The target was a carrier domain-containing protein from Acetobacteraceae, and the sequence used may be just one domain of it. The binding site was a largely helical surface, where acidic side chains surrounded a patch of methionine, leucine and phenylalanine. The binder was an antibody Fv.

Target sequence: MRPSLSAIASIIRHMLCDGSLAITADTQFADLPGWDDMDLMRIVDEAECHFDVQFNLTEFDRLATVGDLLLAAVSKQVLAAA

Starting binder: VH: QVQLQQSRAELARPGASVKMSCKASGYTFTSYAMQWVKQRPGQALEWIGYIKPKNGETKNNQKFKDKATLTADKSSSTAYMQLSSLTSDDSAVYYCARFNRDRAYWGQGTTLTVSS VL: DIVLTQSPAILSVTPGDSVSLSCRASQSVRRGLHWYQQRSHESPRLLITYASYSASGIPSRFSGNGSGTDFTLNINSVETEDFGMYFCQQSYNKPYTFGGGTKLEIK

Predicted structure:
Amino acid sequence: MRPSLSAIASIIRHMLCDGSLAITADTQFADLPGWDDMDLMRIVDEAECHFDVQFNLTEFDRLATVGDLLLAAVSKQVLAAA
Amino acid sequence: QVQLQQSRAELARPGASVKMSCKASGYTFTSYAMQWVKQRPGQALEWIGYIKPKNGETKNNQKFKDKATLTADKSSSTAYMQLSSLTSDDSAVYYCARFNRDRAYWGQGTTLTVSS
Amino acid sequence: DIVLTQSPAILSVTPGDSVSLSCRASQSVRRGLHWYQQRSHESPRLLITYASYSASGIPSRFSGNGSGTDFTLNINSVETEDFGMYFCQQSYNKPYTFGGGTKLEIK
């Protein structure tokens, strides 16, 4: 599956049980209703499964926005396809 | 250096309320949720809930929704937990904590004793 | 709520022994399982996060593995400062839950 903002937004909306969340690339995870820093692992796990990629701990430290996750996922797929 | 300094031990009677505090230093207080955890002797730790100091958002374990009220004061970098309608089951050590992706910081705990 | 069951409840060992502690979840928590140490009269200390990653400053004798429902904390060559309680905690689903603990004590 190719990473996209809409795919990541769908994962987040499903995880938080809120289909109406307004999500853009600039959306900060910390600002999402019902979110705390431990929720990031669940979103990363779902993204890994959905996009067939793997992230390491140093990549987690850099993920502040939804766009950061999107960019990380795109980068992982580009490297795997090469 | 991150520190979470909790208020003194409390002694209370059944039916009363107590409010304990957790003062944060060494990091930007408004950037992280403050978690609260209960520890009774011989029992598993229980997650009470969190408060996000930036906007005051809280999320409580359903078990504690009528027991614990979480607040924060941004100007003093202090989180508070009020426990109401105390019973002996509320006797425990209560921790504040900041969970992170690869770190956790815990206060030293506040012991609450509820005695008749 | 996701129940975490730890075994054994008590583990008696001599310093220098290597041990494994078990944590089993009632449903999958994927990698969202963390291990804490708590010595007498102290706050919990994070040892292992995301099933297998060492927290900052943790000695290499501590390691973790597992995913899904079955998790293990390994302590190679137990030292005298390692005696105390060990808890697992899941962060996959709210409410966050903890295991009942394993007490590591001197034989």
């Amino acid at each position: 599956m190719r990473p996209s903002l809409s795919a990541i937004a769908s994962i987040i909306r499903h995880m938080l049980c809120d289909g109406s969340l307004a999500i853009t690339a600039d959306t900060q995870f910390a600002d999402l209703p019902g979110w705390d820093d431990m929720d990031l692992m669940r979103i990363v796990d779902e993204a890994e499964c959905h996009f067939d990629v793997q992230f390491n701990l140093t990549e987690f430290d850099r993920l502040a926005t939804v766009g950061d996750l999107l960019l990380a996922a795109v980068s992982k797929q580009v490297l795997a396809a090469a | 250096q991150v520190q979470l300094q909790q208020s003194r031990a409390e002694l209370a009677r059944p039916g009363a309320s107590v409010k304990m505090s957790c003062k944060a230093s060494g990091y930007t207080f408004t950037s992280y949720a403050m978690q609260w955890v209960k520890q009774r002797p011989g029992q598993a730790l229980e997650w009470i809930g969190y408060i996000k100091p930036k906007n005051g958002e809280t999320k409580n374990n359903q078990k504690f929704k009528d027991k614990a009220t979480l607040t924060a004061d941004k100007s003093s970098s202090t989180a508070y937990m009020q426990l109401s309608s105390l019973t002996s089951d509320d006797s425990a050590v209560y921790y504040c904590a900041r969970f992170n992706r690869d770190r956790a910081y815990w206060g030293q705990g506040t012991t609450l004793t509820v005695s008749s | 709520d996701i129940v975490l069951t730890q075994s054994p409840a008590i583990l008696s060992v001599t310093p220098g022994d290597s041990v494994s502690l078990s944590c089993r979840a009632s449903q999958s928590v994927r990698r969202g399982l963390h291990w804490y140490q708590q010595r007498s009269h102290e706050s919990p200390r994070l040892l292992i996060t995301y099933a297998s990653y060492s927290a900052s400053g943790i000695p290499s004798r501590f390691s973790g593995n597992g995913s899904g429902t079955d998790f293990t904390l390994n302590i190679n060559s137990v030292e005298t400062e390692d005696f105390g309680m060990y808890f697992c905690q899941q962060s996959y689903n709210k409410p966050y839950t903890f295991g009942g603990g394993t007490k590591l004590e001197i034989k």

All structures and outcomes described here are predictions from a structural model, unverified by measurement. Binder residues are marked VH or VL and numbered sequentially along each chain, not by an antibody scheme; unmarked residues belong to the target. Each mutant was made from, and compared with, the best design so far, called the baseline.

## Mutant 1: CDR-H3 and CDR-L3

VH Phe99→His and VL Tyr92→Asp were predicted to leave binding much as it was. The histidine lay against Met38, as the phenylalanine had. The aspartate gave up most of the tyrosine's contact with Arg42, and VL Asn93 lost its hydrogen bond there, suggesting that these contacts mattered little.

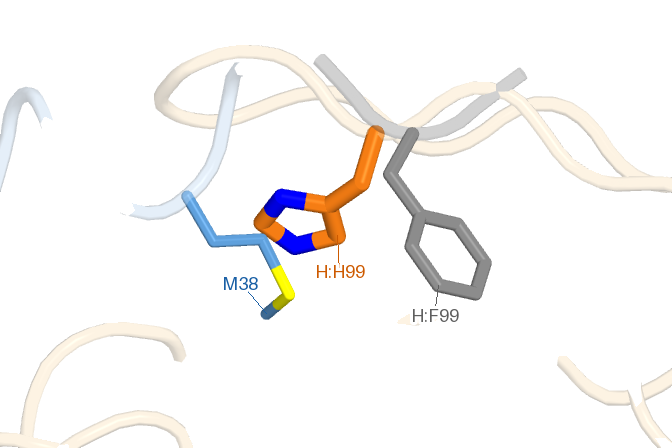
VH Phe99→His beside Met38, with the old side chain in gray, the new in orange and the target in blue. These views use one predicted model apiece and draw its polar contacts as dashes; some don't hold up in repeat predictions, and the text doesn't count them.

## Mutant 2: CDR-H1, CDR-H3 and CDR-L2

When VH Tyr32→Phe, VH Asp102→Lys and VL Tyr50→Pro were introduced, predicted binding weakened. VH Phe32 still touched Asp37, and VH Lys102 reached Leu57, but the proline met Asp45 instead of covering Met41 and Phe60. The binder shifted, and VH Arg101 lost Leu40 and its hydrogen bonds to the Phe60 and Leu63 backbone, a plausible source of the decline.

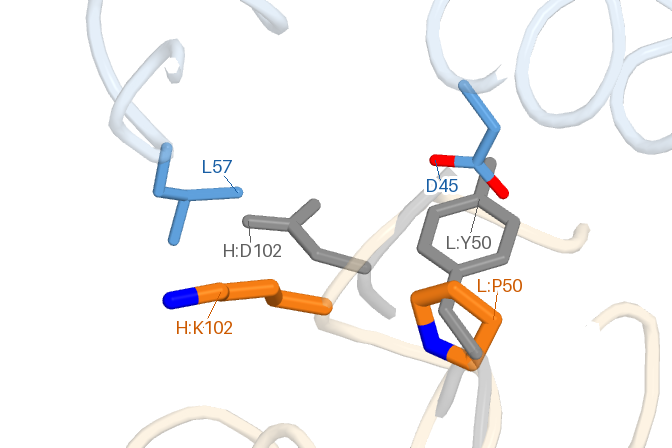
VL Tyr50→Pro and VH Asp102→Lys near Asp45 and Leu57, with the old binder overlaid on the new pose.

## Mutant 3: CDR-H3 and CDR-L2

With VH Phe99→Tyr and VL Tyr50→Val in place, the binder was expected to match the baseline. The new tyrosine extended from Met38 to Asp37 and Met41, while the smaller valine kept Met41 but no longer reached Phe60. Gain and loss may have canceled.

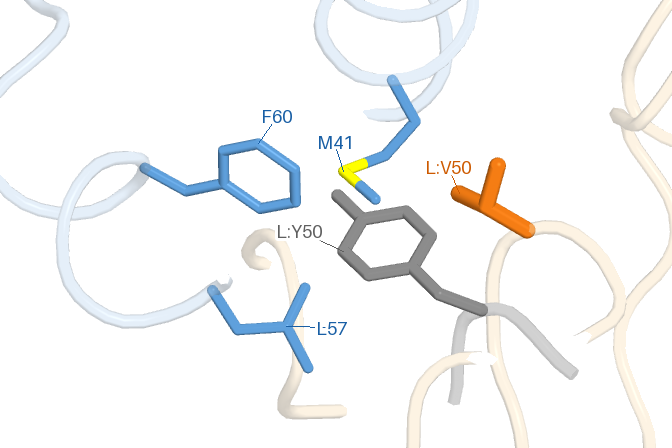
VL Tyr50→Val with Met41, Leu57 and Phe60.

## Mutant 4: CDR-L1 and CDR-L3

For VL Gly32→Asn with VL Tyr96→Asp, computed binding fell sharply. The asparagine added contact with Arg42, but the tyrosine's hydrogen bond to Asp36 and most of its packing there and on Met38 disappeared. A carboxylate probably suited this spot poorly, being short and charged like the nearby Asp36 and Asp39.

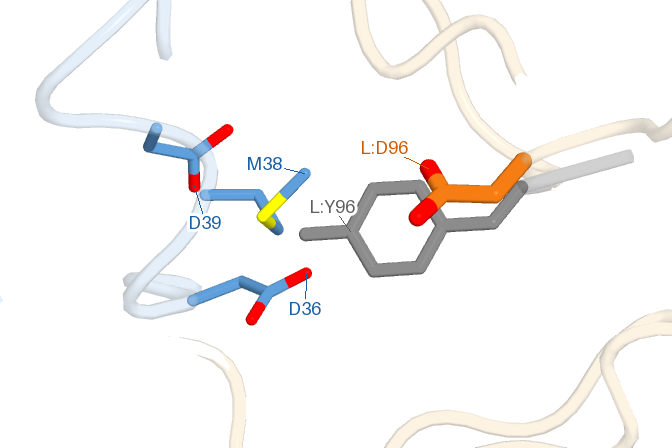
VL Tyr96→Asp with Asp36, Met38 and Asp39.

## Mutant 5: CDR-H2 and CDR-L3

VH Tyr50→Ser and VL Tyr96→Phe weakened predicted binding. The serine lost the hydrogen bond to the Gly34 backbone and only grazed Asp36. The phenylalanine retained Met38 but had no hydroxyl to offer Asp36. New bonds from VH Lys59 to Gly34 and Asp39 apparently could not replace the two tyrosines.

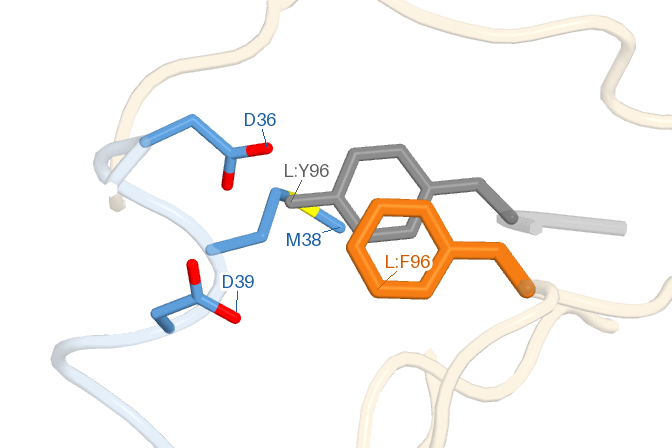
VL Tyr96→Phe with Asp36, Met38 and Asp39.

## Mutant 6: CDR-H2 and CDR-L3

When VH Tyr50→Leu, VH Lys52→Tyr and VL Tyr92→Ser were introduced, modelled binding declined. The lysine had donated hydrogen bonds to the backbone of Ala30, Leu32 and Trp35, whereas its replacement merely rested on Trp35. The leucine lost Gly34 and scarcely met Asp36, and the serine largely released Arg42. No single loss could be blamed.

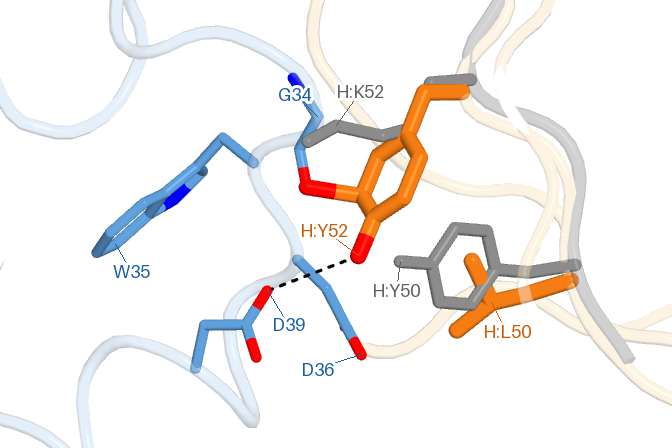
VH Lys52→Tyr and VH Tyr50→Leu near Gly34, Trp35, Asp36 and Asp39, with the old binder overlaid on the new pose.

## Mutant 7: CDR-H2 and CDR-H3

With VH Lys52→Leu and VH Phe99→Arg, the binder was expected to underperform the baseline. The leucine touched Gly34 and Trp35 but could not make the lysine's hydrogen bonds. The arginine still met Met38, although a charged group may suit a methionine surface less well than a ring does.

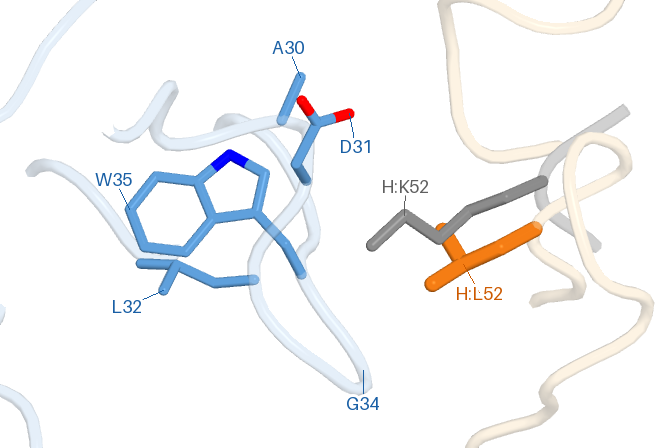
VH Lys52→Leu with Ala30, Leu32, Gly34 and Trp35.

## Mutant 8: CDR-H1, CDR-H3 and CDR-L1

After VH Tyr32→Phe, VH Arg101→Tyr and VL Arg31→Tyr, predicted binding held steady. VH Phe32 stayed on Asp37. VH Tyr101 kept Leu40 and Phe60, added Met41 and Leu57, and traded the arginine's hydrogen bonds for bonds to Asp61. This broader packing may have offset the loss of VL Arg31's salt bridges to Asp45 and Glu48.

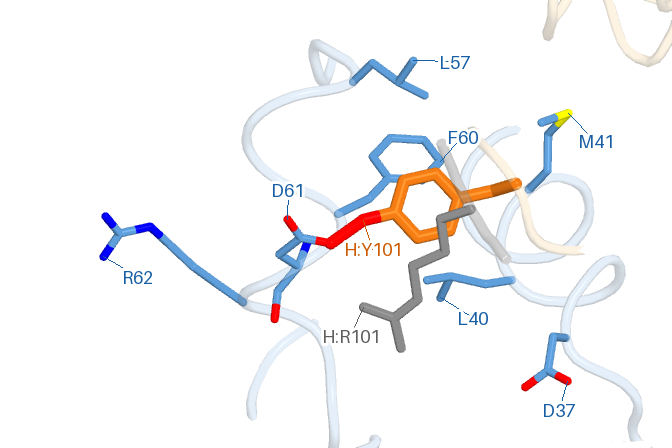
VH Arg101→Tyr with Leu40, Met41, Leu57, Phe60 and Asp61.

## Mutant 9: CDR-H3, CDR-L1 and CDR-L2

VH Asp102→Leu, VL Arg30→Tyr and VL Tyr53→Phe strengthened predicted binding, and this mutant became the baseline. The aspartate had sat close to the like-charged Asp61; the leucine instead packed against Asp61 and Leu57. Salt bridges formed from VH Arg103 to Asp61 and from VH Arg101 to Asp37. Relief of repulsion was thus a likely contributor, since VL Phe53 simply stayed on Leu57 and VL Tyr30 lost the arginine's contacts with Asp45 and Glu46.

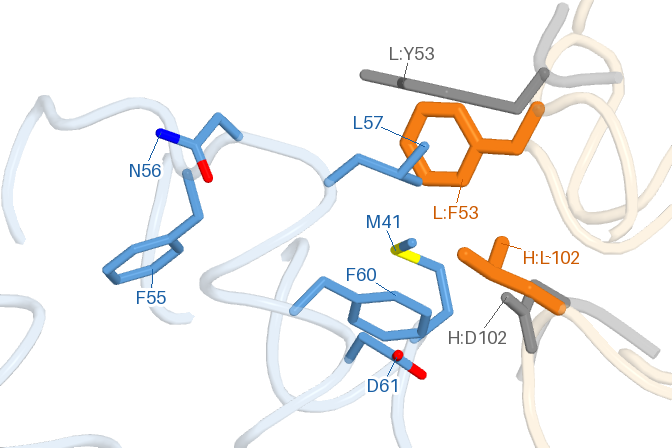
VL Tyr53→Phe and VH Asp102→Leu near Leu57, Phe60 and Asp61.

## Mutant 10: CDR-H2 and CDR-H3

When VH Tyr50→Leu, VH Asn100→His and VH Arg101→Asn entered the new baseline, predicted binding weakened. The leucine touched Asp36 without bonding to Gly34, and the histidine, like its predecessor, only brushed Asp37. VH Asn101 bonded to Phe60 and Asp61 but lost Asp37, Leu40 and Leu63, probably for lack of length and charge.

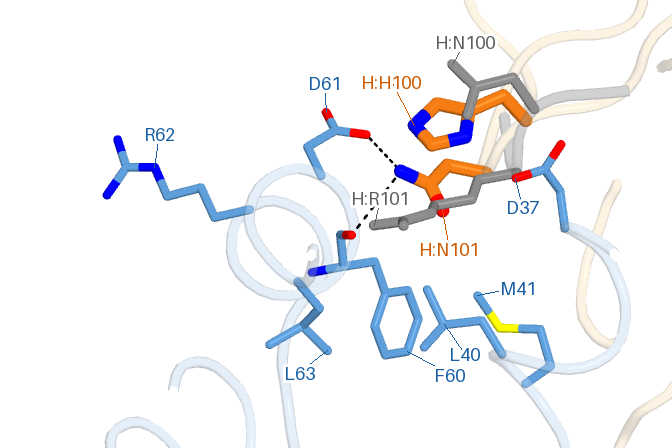
VH Arg101→Asn and VH Asn100→His with Asp37, Leu40, Phe60, Asp61 and Leu63.

## Mutant 11: CDR-H2, CDR-H3 and CDR-L2

With VH Glu57→Asn, VH Asn100→Tyr and VL Phe53→Lys, the binder was predicted to fall short of the baseline. The asparagine lost the glutamate's contact with Pro33 and its hydrogen bond to the Gly34 backbone. The tyrosine gained Asp37, but the lysine left Leu57 for Met41 and Phe60, nonpolar neighbors unlikely to favor a charge.

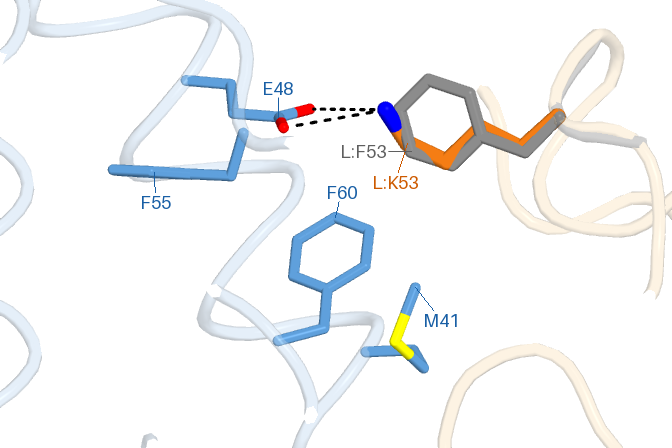
VL Phe53→Lys with Met41, Glu48, Phe55 and Phe60, the old binder overlaid on the new pose.

## Mutant 12: CDR-H3 and CDR-L2

For the reversions VH Leu102→Asp and VL Phe53→Tyr, computed binding went down. The tyrosine still lay on Leu57, but the aspartate made no lasting contact, and the salt bridges from VH Arg101 and VH Arg103 vanished. VL Tyr30 alone therefore could not account for the earlier gain, and the contacts pointed to VH Leu102.

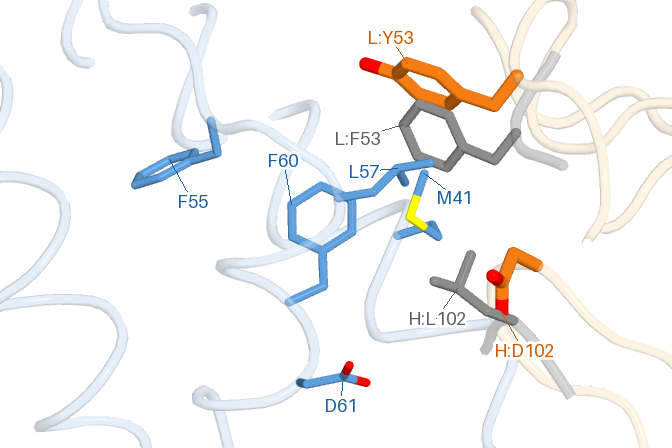
VL Phe53→Tyr and VH Leu102→Asp near Leu57, Phe60 and Asp61.

## Mutant 13: CDR-H2 and CDR-H3

VH Glu57→Ser, VH Asn100→His and VH Leu102→Asp greatly weakened predicted binding. Although the histidine hydrogen-bonded to Asp37, the serine lost Pro33 and Gly34, and the aspartate again placed negative charge beside Asp61. Setbacks in two separate loops may explain the size of the drop.

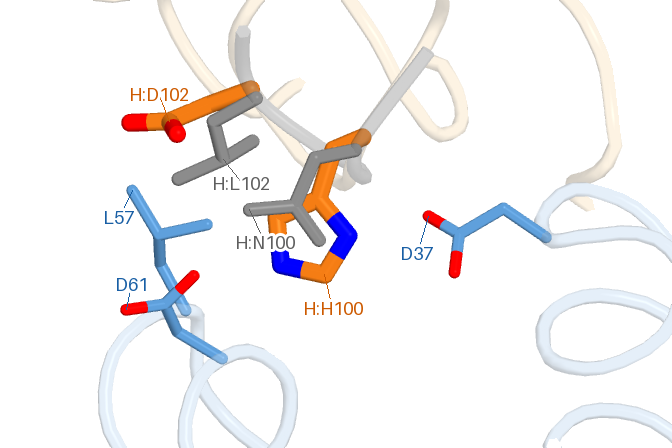
VH Leu102→Asp and VH Asn100→His with Asp37, Leu57 and Asp61.

## Mutant 14: CDR-H2, CDR-H3 and CDR-L2

When VH Glu57→Asp, VH Arg101→Tyr and VL Phe53→Leu were introduced, modelled binding declined. The leucine kept Leu57, but the shortened acid lost its bond to Gly34. The tyrosine engaged Leu57, Phe60 and Asp61 while giving up Asp37, Leu40 and Leu63. Unlike in mutant 8, it displaced an arginine that had a salt bridge to lose.

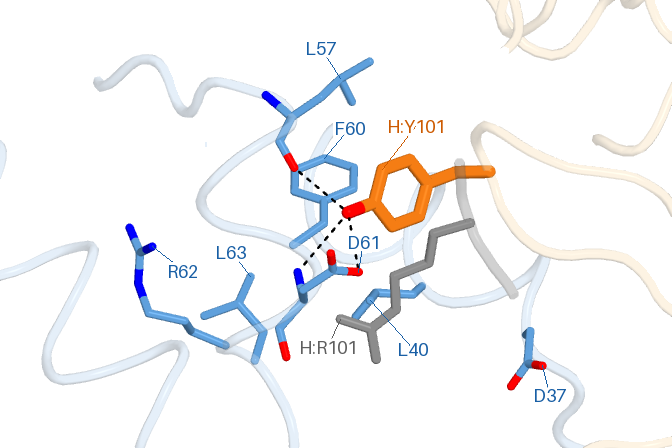
VH Arg101→Tyr with Asp37, Leu40, Leu57, Phe60, Asp61 and Leu63.

## Mutant 15: CDR-H2 and CDR-H3

With VH Lys52→Ser and VH Phe99→Trp, the binder was expected to equal the baseline. The serine forfeited the lysine's backbone hydrogen bonds, while the tryptophan remained on Met38. New packing elsewhere, on Asp36, Val44 and Asp45, may have compensated. The lysine's bonds thus seemed dispensable, at least in this combination.

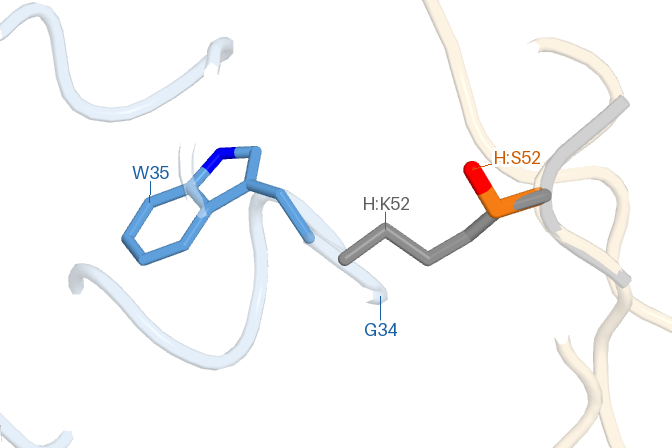
VH Lys52→Ser near Gly34 and Trp35, with the old binder overlaid on the new pose.

## Mutant 16: CDR-H3

After VH Arg101→Ala and VH Leu102→Phe, predicted binding dropped. The alanine touched only Met41, abandoning the arginine's salt bridge and hydrogen bonds. The phenylalanine left Asp61 and spread over Met41, Leu57 and Phe60, but this extra nonpolar contact apparently did not make up the loss.

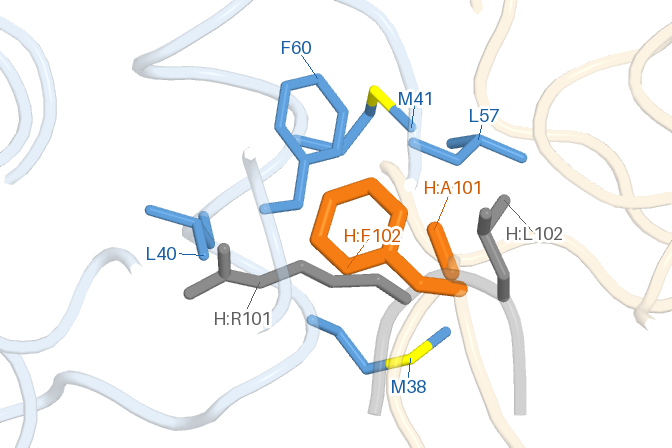
VH Arg101→Ala and VH Leu102→Phe near Leu40, Met41, Leu57 and Phe60, with the old binder overlaid on the new pose.

## Mutant 17: CDR-H1 and CDR-H3

VH Gln35→Arg and VH Arg101→Lys strengthened predicted binding, and both were carried into the baseline. The new arginine replaced the glutamine's hydrogen bond to Asp36 with a salt bridge and also lay against Met38. The lysine gave up Asp37 but preserved packing on Leu40, Phe60 and Asp61 and backbone bonds to Asp61 and Leu63. Long, positive side chains seemed to fit both places, even though VH Tyr50 lost its bond to Gly34.

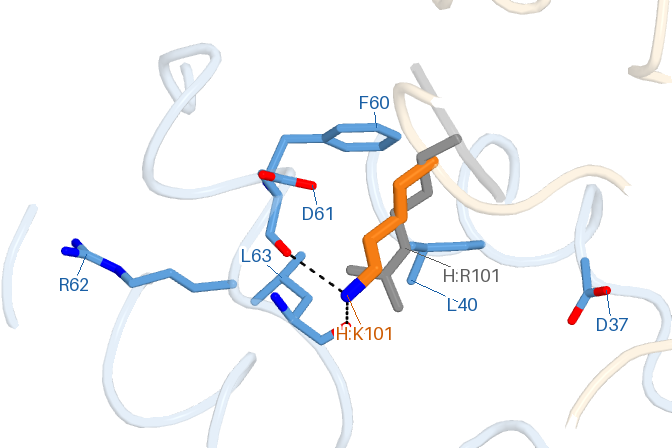
VH Arg101→Lys with Asp37, Leu40, Phe60, Asp61 and Leu63.

## Mutant 18: CDR-H1 and CDR-H2

When VH Arg35→Gln and VH Glu57→Asp were introduced, predicted binding weakened. The glutamine lost Met38 and the salt bridge, hardly reaching Asp36, and the aspartate lost the bond to Gly34. This was consistent with a useful role for VH Arg35, although either mutation could have caused the decline.

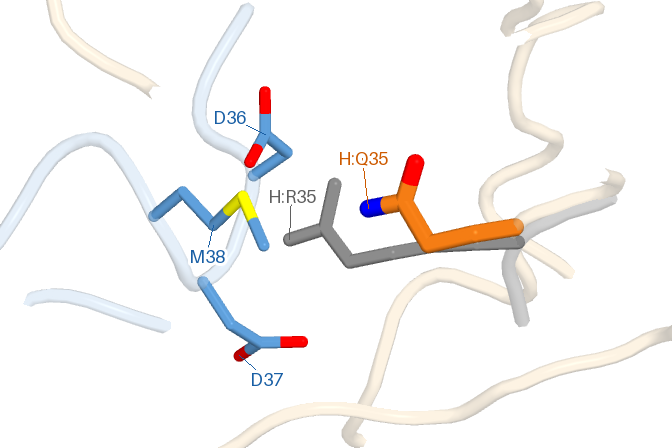
VH Arg35→Gln with Asp36, Asp37 and Met38.

## What the target favored

The best design was mutant 17, carrying VH Gln35→Arg, VH Arg101→Lys, VH Asp102→Leu, VL Arg30→Tyr and VL Tyr53→Phe. It was predicted to bind better than the starting antibody, with moderate confidence in the modelled interface.

Final binder: VH: QVQLQQSRAELARPGASVKMSCKASGYTFTSYAMRWVKQRPGQALEWIGYIKPKNGETKNNQKFKDKATLTADKSSSTAYMQLSSLTSDDSAVYYCARFNKLRAYWGQGTTLTVSS VL: DIVLTQSPAILSVTPGDSVSLSCRASQSVYRGLHWYQQRSHESPRLLITYASFSASGIPSRFSGNGSGTDFTLNINSVETEDFGMYFCQQSYNKPYTFGGGTKLEIK

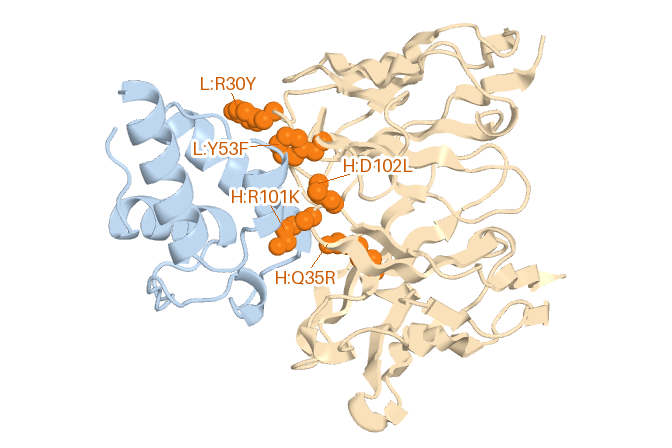
The final complex, with the target in pale blue, the binder in pale orange and side chains differing from the start as orange spheres.

Because mutations always came in groups, individual preferences remained inferences. Around Asp36 and Met38, the predictions favored side chains combining polar bonding with packing: arginine at VH 35 and tyrosine at VL 96, with tyrosine at VH 50 also resting on Asp36. VH 99 accepted several aromatic rings against Met38. Glutamate at VH 57 reached the Gly34 backbone, and every mutant that shortened it fared worse.

Around Leu40, Leu57, Phe60 and Asp61, the predictions favored a long, positive side chain at VH 101 and leucine at VH 102, with VH Arg103 pairing with Asp61 and a ring at VL 53 covering Leu57. The changes to avoid were acids at VL 96 or VH 102, beside the target's own aspartates, and short replacements at VH 50, VH 57 or VH 101.